# Editing a nanobody against a GIY-YIG domain protein

The target was a GIY-YIG domain-containing protein from a Puniceicoccaceae bacterium.

Target sequence: MSSYSQSGTWSVYIIRCADSTLYTGISTNVTRRFEEHTSSSPRSAKYLRGRTPLELIYAKEIGTQSEATIEERRIKALTKAQKLNLVAELS

Starting nanobody, numbered sequentially along the chain: QVQLQESGGGLVAAGGSLRLSCAASGNISDSIYLGWYRQAPGKERELVASIFSGGTTNYADSVKGRFTISRDNAKNTVYLAMASLKPEDTAVYYCAANDLLGSGSSGGGGQVYYYWGQGTQVTVSS

Computed backbone of the complex, before any changes:
């Protein structure tokens, strides 16, 4: 069994790295996922491990995993300025 | 609703130590993390150290080995122990809390929200 079937609502999130680059991901538990990234655990994204400290600057509850994946892809296609504008609109 | 109050800043000689405190006056038990940021003259504010409710800590490379963040959940207080201080550590230090209570919940439009203190000046003389 390897299907990702965790219950709960999926969110999209954006992390700002120490070098000011932005990382986009999805999770059913953004708090846990963000902590995993900051701890440099085996579960953390490889891209993030050399870029600490990390800041969580955006999170939005989306819905199903499929819906969140679509939103993740949309956000990843945005420029850095567009991503930061997205963050500012919510704050 | 959270309010944050920093204390413990001041003037200290290079090589010295200070301990900053950040008292919260609200429910922060579910906050993602508490942290210390600093802003030096002419520079952008930067994350110095953070701590999660579970004890995970995170540090800027420039302070690793010298600064220690800790949390007392019973007192809703976060501390930053600063040792081996350098003139480059001179800045206004801000306490911040990150709120994501809607993460994984059915509350639409979840949002990252930062609560900020007023800041406390740390000046390290050479």
């Amino acid at each position: 069994m390897s299907s990702y079937s965790q219950s709960g609502t999926w969110s999209v999130y954006i992390i700002r790295c120490a070098d000011s680059t932005l990382y986009t991901g999805i999770s059913t538990n953004v708090t846990r996922r963000f902590e995993e990234h900051t701890s440099s655990s085996p579960r953390s994204a490889k891209y993030l491990r050399g870029r600490t400290p990390l800041e969580l600057i955006y999170a939005k509850e989306i819905g199903t995993q499929s819906e969140a994946t679509i939103e993740e892809r949309r956000i990843k296609a945005l420029t850095k300025a567009q991503k930061l504008n997205l963050v500012a609109e919510l704050s | 609703q959270v309010q944050l109050q920093e204390s413990g800043g001041g003037l200290v000689a290079a090589g010295g130590s200070l301990r900053l405190s950040c008292a919260a006056s609200g429910n922060i038990s579910d906050s993602i993390y508490l942290g210390w940021y600093r802003q030096a003259p002419g520079k952008e504010r930067e994350l110095v150290a953070s701590i999660f409710s579970g004890g995970t800590t995170n540090y800027a490379d420039s302070v690793k080995g010298r600064f220690t963040i800790s949390r007392d959940n019973a007192k809703n207080t976060v501390y930053l122990a600063m040792a081996s201080l350098k003139p480059e550590d001179t800045a206004v230090y801000y306490c911040a809390a990150n709120d994501l209570l809607g993460s994984g919940s059915s509350g639409g439009g979840g949002q990252v929200y930062y609560y900020w203190g007023q800041g406390t000046q740390v000046t390290v003389s050479s």

All structures and binding effects described here were computed, and would need confirming by experiment.

Step 1. Tyr33→Asp/Asn98→Tyr/Gly104→Lys was applied to the starting binder, the first template (the best design so far). Tyr33, in CDR1, had rested against target Phe34, while in CDR3 Asn98 had grazed target Leu56 and Gly104 target Thr28 and Glu61. All told, the variant was predicted to bind far more weakly and was dropped. It could not be placed reliably on the target, so no single edit could be blamed.

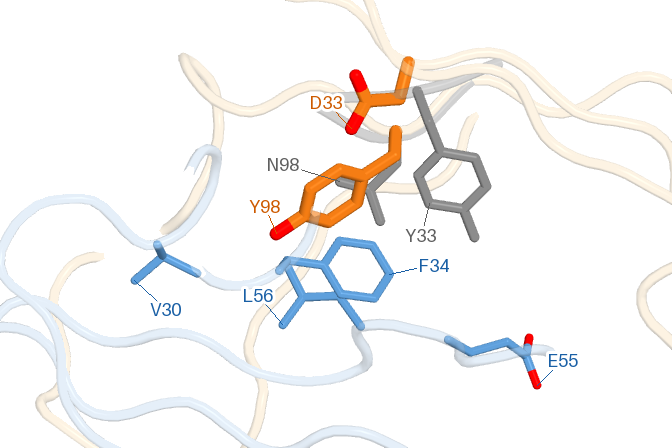
Tyr33→Asp/Asn98→Tyr laid onto the earlier pose, with old side chains gray, new ones orange, and target Val30, Phe34, Glu55 and Leu56 blue. Throughout, dashed lines are the polar contacts of just the one model drawn; some don't hold up in repeat predictions, and the text doesn't count them.

Step 2. Ile32→Val/Phe52→His changed two binder residues facing a target helix. Ile32, in CDR1, had contacted its Thr31 and Phe34, and Phe52, in CDR2, its Phe34, Glu35 and Thr38. There was reason to expect weaker binding, and the template stood. No dependable pose emerged to show which contacts had suffered.

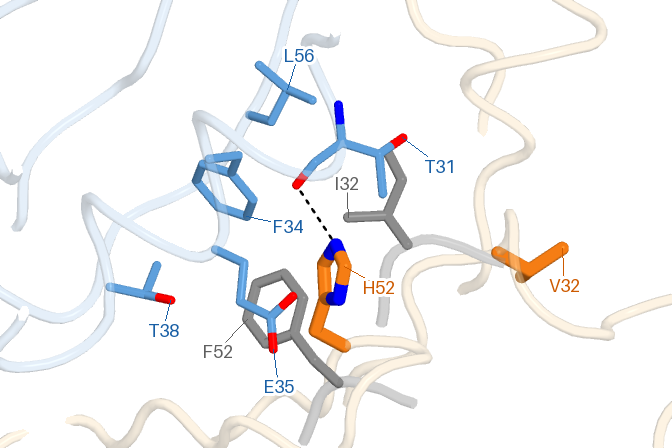
Ile32→Val/Phe52→His with target Thr31, Phe34, Glu35, Thr38 and Leu56.

Step 3. Phe52→His alone replaced the ring lying across target Phe34, Glu35 and Thr38. For predicted binding, the edit was detrimental, and it was discarded. The pose was again uncertain, but polar histidine probably made a poor partner for the helix's nonpolar surface.

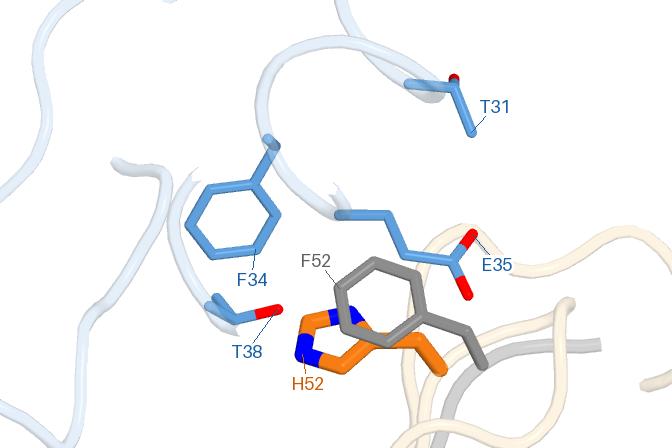
Phe52→His with target Thr31, Phe34, Glu35 and Thr38.

Step 4. Tyr33→Lys/Thr57→Leu altered the tyrosine beside target Phe34 and a CDR2 threonine with no lasting contact. In the model, the variant looked like a worse binder than the template and was set aside. It had no trustworthy pose, though trading an aromatic ring for a charge beside phenylalanine was a plausible cost.

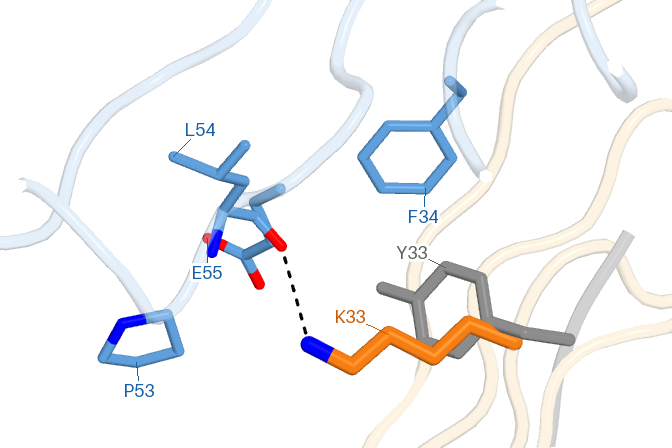
Tyr33→Lys with target Phe34, Pro53, Leu54 and Glu55.

Step 5. Gln111→Lys changed a CDR3 residue that had brushed target Ala59, Leu90 and Ser91. Overall, this variant was computed to bind more strongly, and it became the template. The lysine only skimmed target Ile57, Val87 and Leu90, while binder Asn58 gained a hydrogen bond to the backbone of target Leu54. The lysine's own faint contacts did not explain the gain.

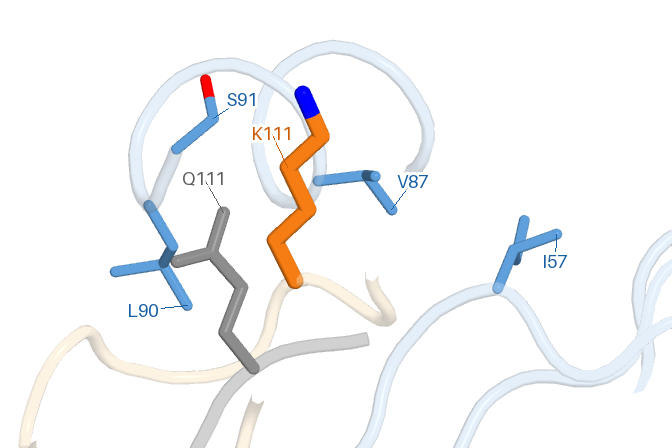
Gln111→Lys with target Ile57, Val87, Leu90 and Ser91, the old binder laid onto the new pose.

Step 6. Phe52→Leu/Gly110→Leu replaced the ring on target Phe34, Glu35 and Thr38, and a CDR3 glycine whose backbone had hydrogen-bonded to that of target Ala59. There were grounds to expect stronger binding, and both edits were kept. Leu52 still met target Glu35 and Thr38, and Leu110 settled against Ala59 and Lys60 on a target strand. Binder Val112 gained contact with target Ala59, although binder Thr56 and Asn58 lost hydrogen bonds. Added nonpolar packing along the strand may have outweighed those losses, but neither edit was tested alone.

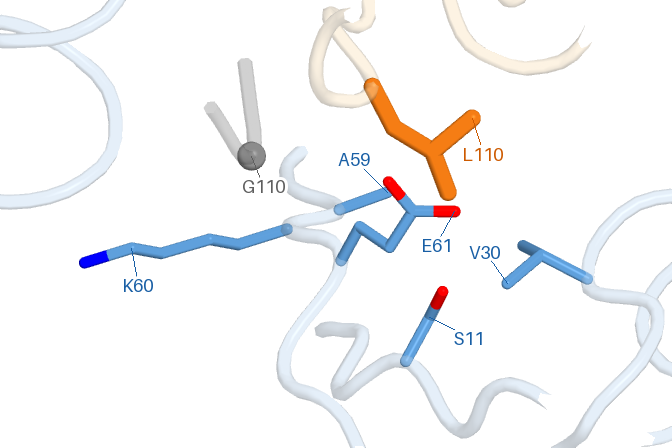
Gly110→Leu with target Ala59, Lys60 and Glu61, the old binder laid onto the new pose.

Step 7. Ile32→Val trimmed a carbon from a side chain then touching target Phe34. For modelled binding, the edit was beneficial, and it was carried forward. Valine reached both Phe34 and Leu56 of the target, and binder Lys111 came against target Ser91. The smaller side chain probably sat more comfortably between helix and strand. An edit discarded as half of a pair in step 2 had helped alone on a newer template.

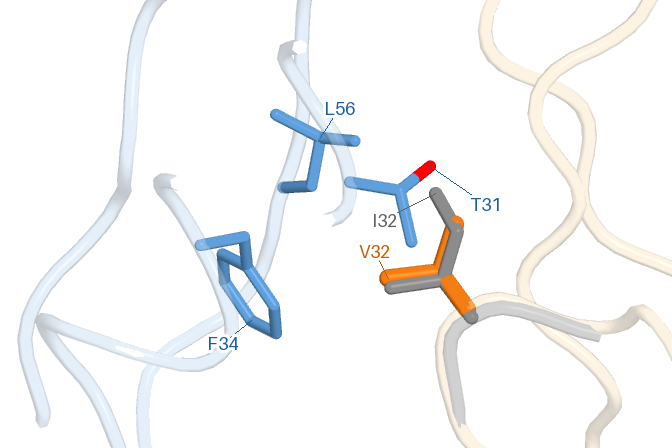
Ile32→Val with target Thr31, Phe34 and Leu56.

Step 8. Ser53→Arg/Gly54→Asn/Asn58→Ala all fell in CDR2. Ser53 had hydrogen-bonded to target Glu35, which Gly54 grazed. Asn58 had hydrogen-bonded to the target's Thr52 and Thr38 backbone while leaning on its Thr52 and Pro53. The variant looked like a better binder in the prediction and became the template. Arg53 only brushed target Thr31 and Glu35, Asn54 lay against that glutamate, and Ala58 held on to target Pro53. Binder Leu52 picked up target Phe34, and binder Leu110 target Lys60. Closer packing may have repaid the lost hydrogen bonds, though the credit could not be divided.

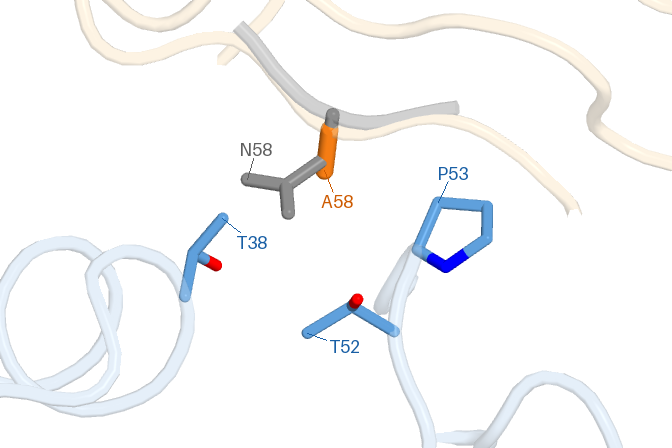
Asn58→Ala with target Thr38, Thr52 and Pro53.

Step 9. In Leu34→Asn/Asn54→Arg/Lys111→Leu, binder Leu34 had made no regular contact, Asn54 had touched target Glu35, and Lys111 had skimmed target Ala59. Taken together, the edits were predicted to weaken binding greatly, and none was kept. Arg54 stayed on target Glu35 and Leu111 met target Leu90, but binder Val32 lost target Phe34 and Leu56, and binder Tyr33 lost target Glu55. Position 34 still made no contact and probably pointed into the nanobody's core, where a polar residue could have unsettled CDR1.

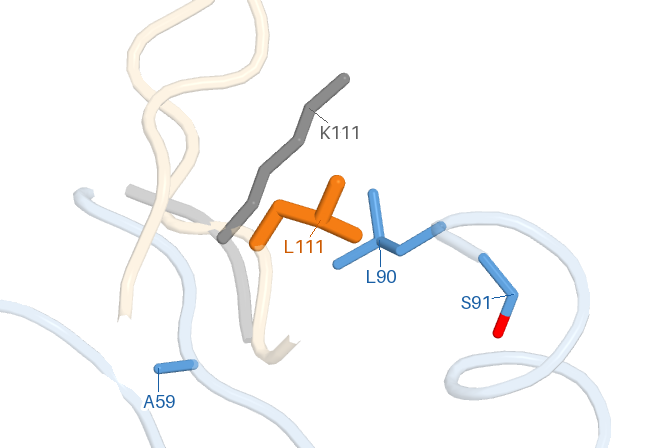
Lys111→Leu with target Ala59, Leu90 and Ser91.

Step 10. Gly108→Arg altered a CDR3 glycine in faint contact with target Lys60. There was reason to expect neither stronger nor weaker binding, so the template remained. The arginine merely grazed target Glu61, and was probably too exposed to solvent for its charge to count.

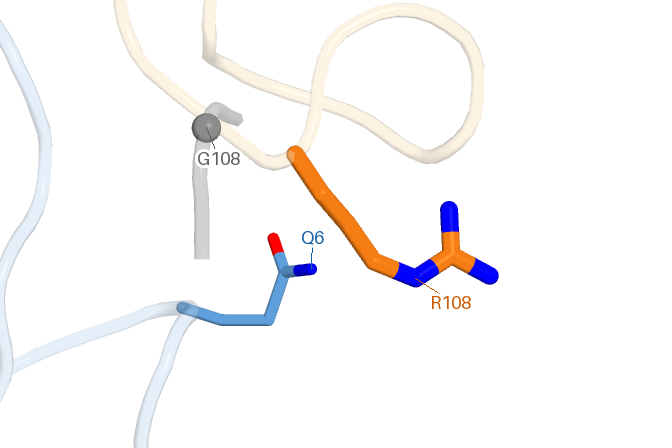
Gly108→Arg with target Gln6, the old binder laid onto the new pose.

Step 11. Val32→Trp/Arg53→His/Val112→Thr involved all three CDRs. Val32 had contacted target Phe34 and Leu56, Arg53 had brushed target Thr31 and Glu35, and Val112 had lain along the target strand from Leu56 to Ala59. For predicted binding, the combination was highly detrimental and was dropped. Trp32 added target Thr31, His53 made no lasting contact, and Thr112 retained only target Leu56 and Tyr58. Binder Tyr33 and Leu47 both lost target Glu55. Crowding at position 32, a polar hydroxyl at 112, or both could have been responsible.

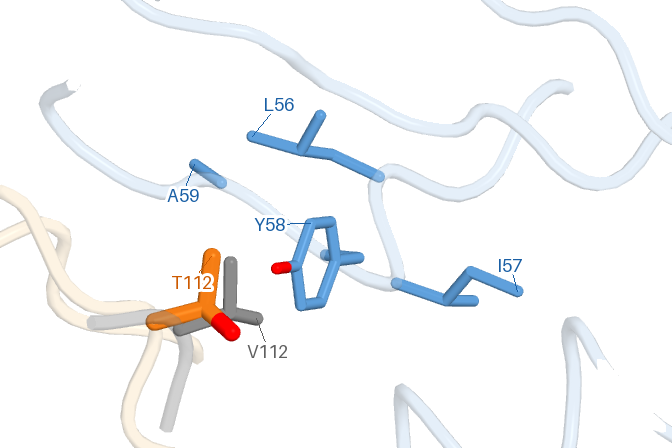
Val112→Thr with target Leu56, Ile57, Tyr58 and Ala59.

Step 12. Tyr33→Arg exchanged the ring that lay against target Phe34 and Glu55. As modelled, the variant looked like a much worse binder than the template, and tyrosine stayed. Arginine kept target Phe34 but not Glu55, despite the opposite charges, and binder Val32 lost target Leu56. This single edit suggested that the site depended more on tyrosine's flat ring than on charge pairing.

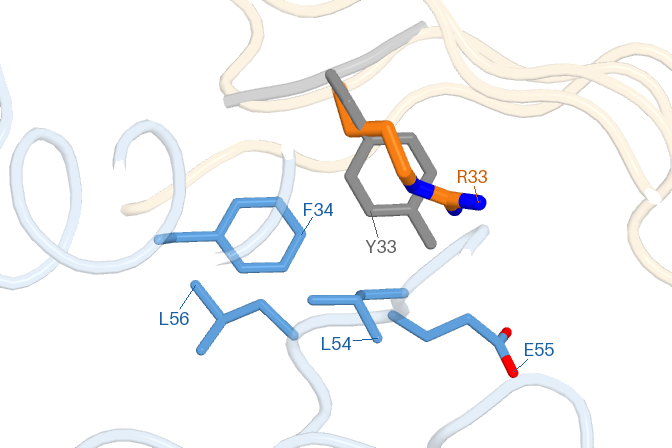
Tyr33→Arg with target Phe34, Leu54, Glu55 and Leu56.

Step 13. Gly107→Asn/Leu110→Phe changed a CDR3 glycine just reaching target Glu61 and the leucine on target Ala59 and Lys60. In sum, the variant was computed to bind far more weakly and was discarded. Asn107 found no steady partner, while Phe110 met target Val30, Ala59 and Glu61 but left Lys60. The larger ring may have shifted the loop, or the loop may have needed glycine's flexibility; the contacts did not settle it.

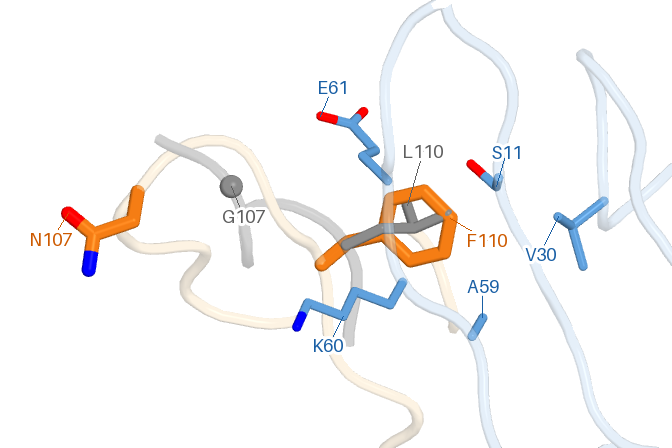
Gly107→Asn/Leu110→Phe with target Val30, Ala59, Lys60 and Glu61.

Step 14. Leu52→Thr/Ala58→Ile replaced the leucine spanning target Phe34, Glu35 and Thr38 and the alanine on target Pro53. There was cause to expect much weaker binding, and the template was unchanged. Thr52 reached only target Thr38, while Ile58 spread over target Thr38, Thr52 and Pro53. Threonine was probably too short and polar to cover the helix, although its effect was not isolated.

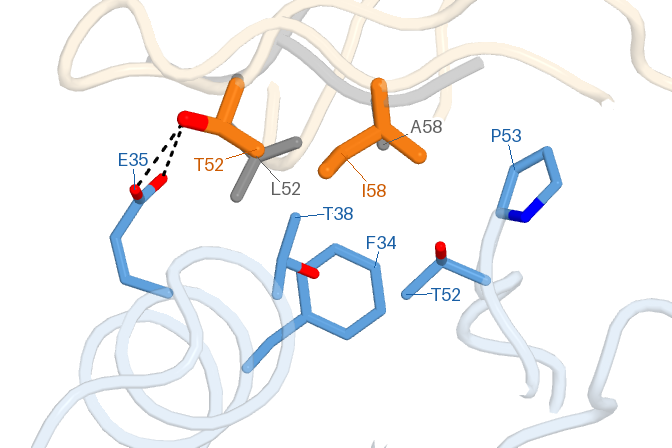
Leu52→Thr/Ala58→Ile with target Phe34, Glu35, Thr38, Thr52 and Pro53.

Step 15. Asn98→Val/Tyr113→Val lay in CDR3, where Asn98 had hydrogen-bonded to the backbone of target Leu56 and Tyr113 had lacked a regular partner. For computed binding, the pair was beneficial, and both edits entered the template. Val98 only brushed target Leu56, and Val113 stayed clear of the interface. The contacts did not account for the improvement, which may have arisen within the loop itself.

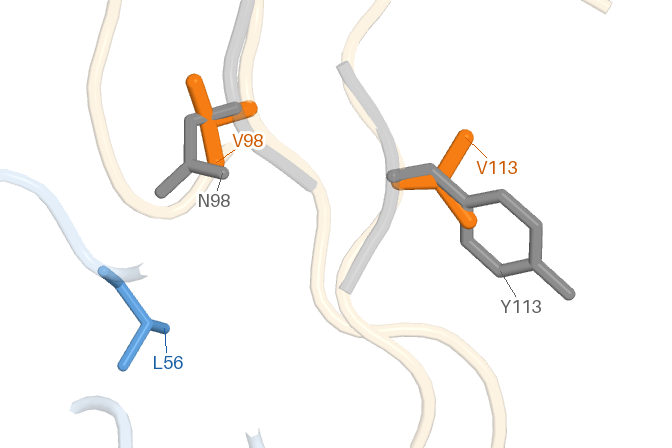
Asn98→Val/Tyr113→Val with target Leu56.

Step 16. Ser50→Asn/Asn54→Phe changed a CDR2 serine grazing target Pro53 and the asparagine on target Glu35. In the model, the variant looked like neither a better nor a worse binder, and it was not adopted. Asn50 hydrogen-bonded to the backbone of target Leu54, while binder Thr56 and the backbone of binder Phe54 bonded to target Glu35. These bonds may simply have replaced similar ones to water.

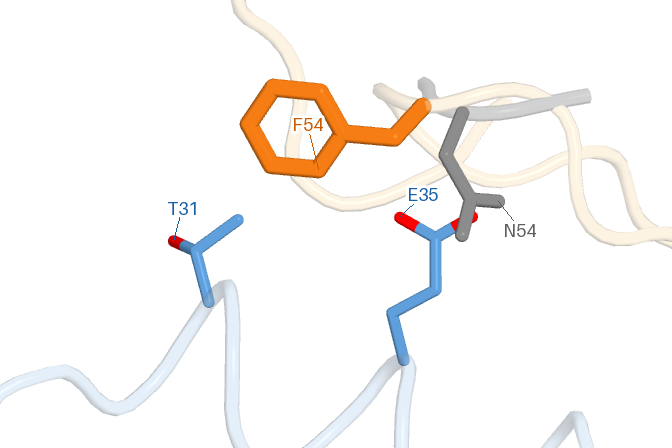
Asn54→Phe with target Thr31 and Glu35.

Step 17. Val112→Phe/Tyr114→Glu replaced the valine along target Leu56 to Ala59 and the tyrosine hydrogen-bonded to the backbone of target Leu56. All told, the variant was expected to bind more weakly and was set aside. Phe112 traded target Ala59 for Leu90, Glu114 lacked the hydrogen bond, and binder Leu110 lost target Lys60. Despite some new contacts elsewhere, the added bulk or the missing bond probably spoiled CDR3's fit along the strand.

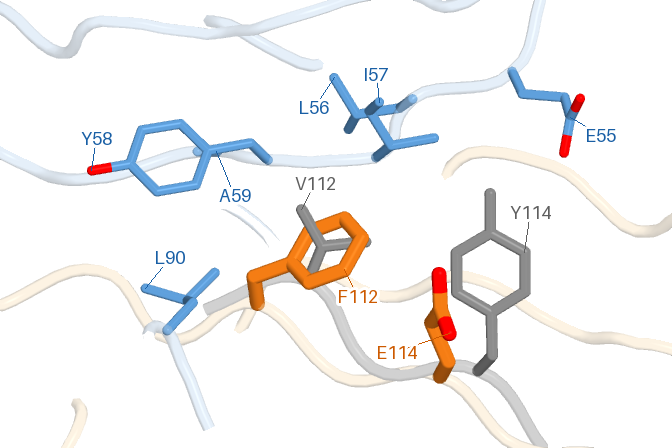
Val112→Phe/Tyr114→Glu with target Glu55 through Ala59 and Leu90.

Step 18. Arg53→Asn/Ala58→Ile altered the arginine skimming target Thr31 and Glu35 and the alanine on target Pro53. There was reason to expect about the same binding, so the template stayed. Asn53 had no lasting contact and Ile58 added target Thr52. Binder Ala60 gained target Pro53, but binder Leu52, Asn54 and Thr56 each lost some helix contact. Isoleucine's apparent tolerance here pointed to Leu52→Thr as the likelier cost in step 14.

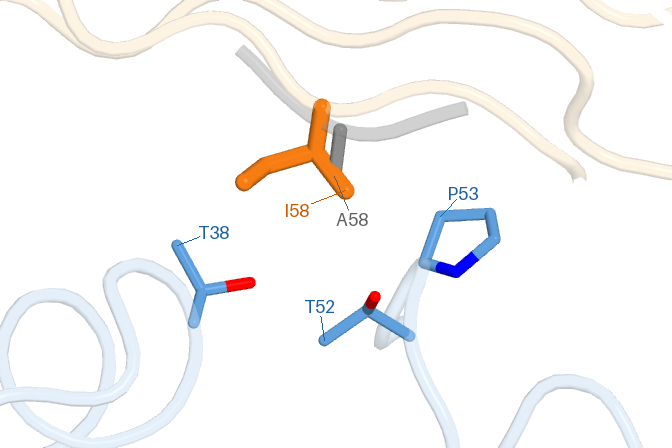
Ala58→Ile with target Thr38, Thr52 and Pro53.

Step 19. Tyr33→Pro/Tyr59→Arg replaced the tyrosine on target Phe34 and Glu55 and a CDR2 tyrosine lightly touching target Thr52 and Pro53. For predicted binding, the pair was strongly detrimental and was dropped. Arg59 made the same light contacts, Pro33 retained only target Phe34, and binder Leu52, Asn54 and Thr56 loosened from the helix. Proline, lacking tyrosine's reach and constraining the backbone, was the more plausible cause.

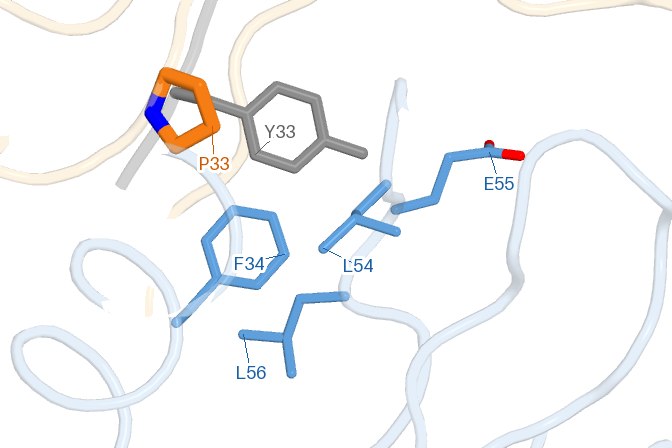
Tyr33→Pro with target Phe34, Leu54, Glu55 and Leu56.

The best design was the template from step 15, carrying Ile32→Val/Phe52→Leu/Ser53→Arg/Gly54→Asn/Asn58→Ala/Asn98→Val/Gly110→Leu/Gln111→Lys/Tyr113→Val. It was predicted to bind far better than the starting nanobody, with a confidently modelled interface.

Final sequence: QVQLQESGGGLVAAGGSLRLSCAASGNISDSVYLGWYRQAPGKERELVASILRNGTTAYADSVKGRFTISRDNAKNTVYLAMASLKPEDTAVYYCAAVDLLGSGSSGGGLKVVYYWGQGTQVTVSS

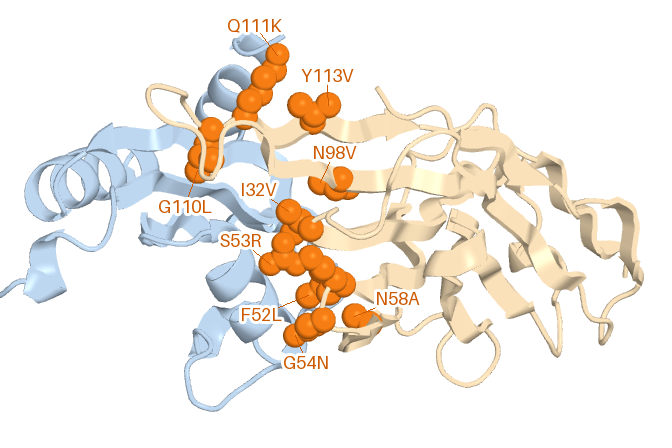
The final complex, with the target pale blue, the binder pale orange, and side chains that differ from the start as orange spheres.

The predictions favored a binder that covered the target's Phe34 helix and its Glu55 to Lys60 strand with moderately sized nonpolar side chains. Around the helix, that meant valine at binder position 32, tyrosine at 33 and leucine at 52. Along the strand, it meant leucine at 110, valine at 112 and a tyrosine at 114 bonding to the backbone of target Leu56. Binder Tyr37 and Leu47, both in the framework, held target Glu55, and binder Leu100 covered target Val30. Binder positions 53, 54, 58 and 108 appeared more tolerant.

The predictions disfavored every variant that replaced binder Tyr33, as well as those with polar residues at 52. Large aromatics at 32, 110 or 112 and polar replacements at 34, 112 or 114 also fared poorly, though only in combination with other edits. Extra hydrogen bonds or a nearby opposite charge did not by themselves improve predicted binding.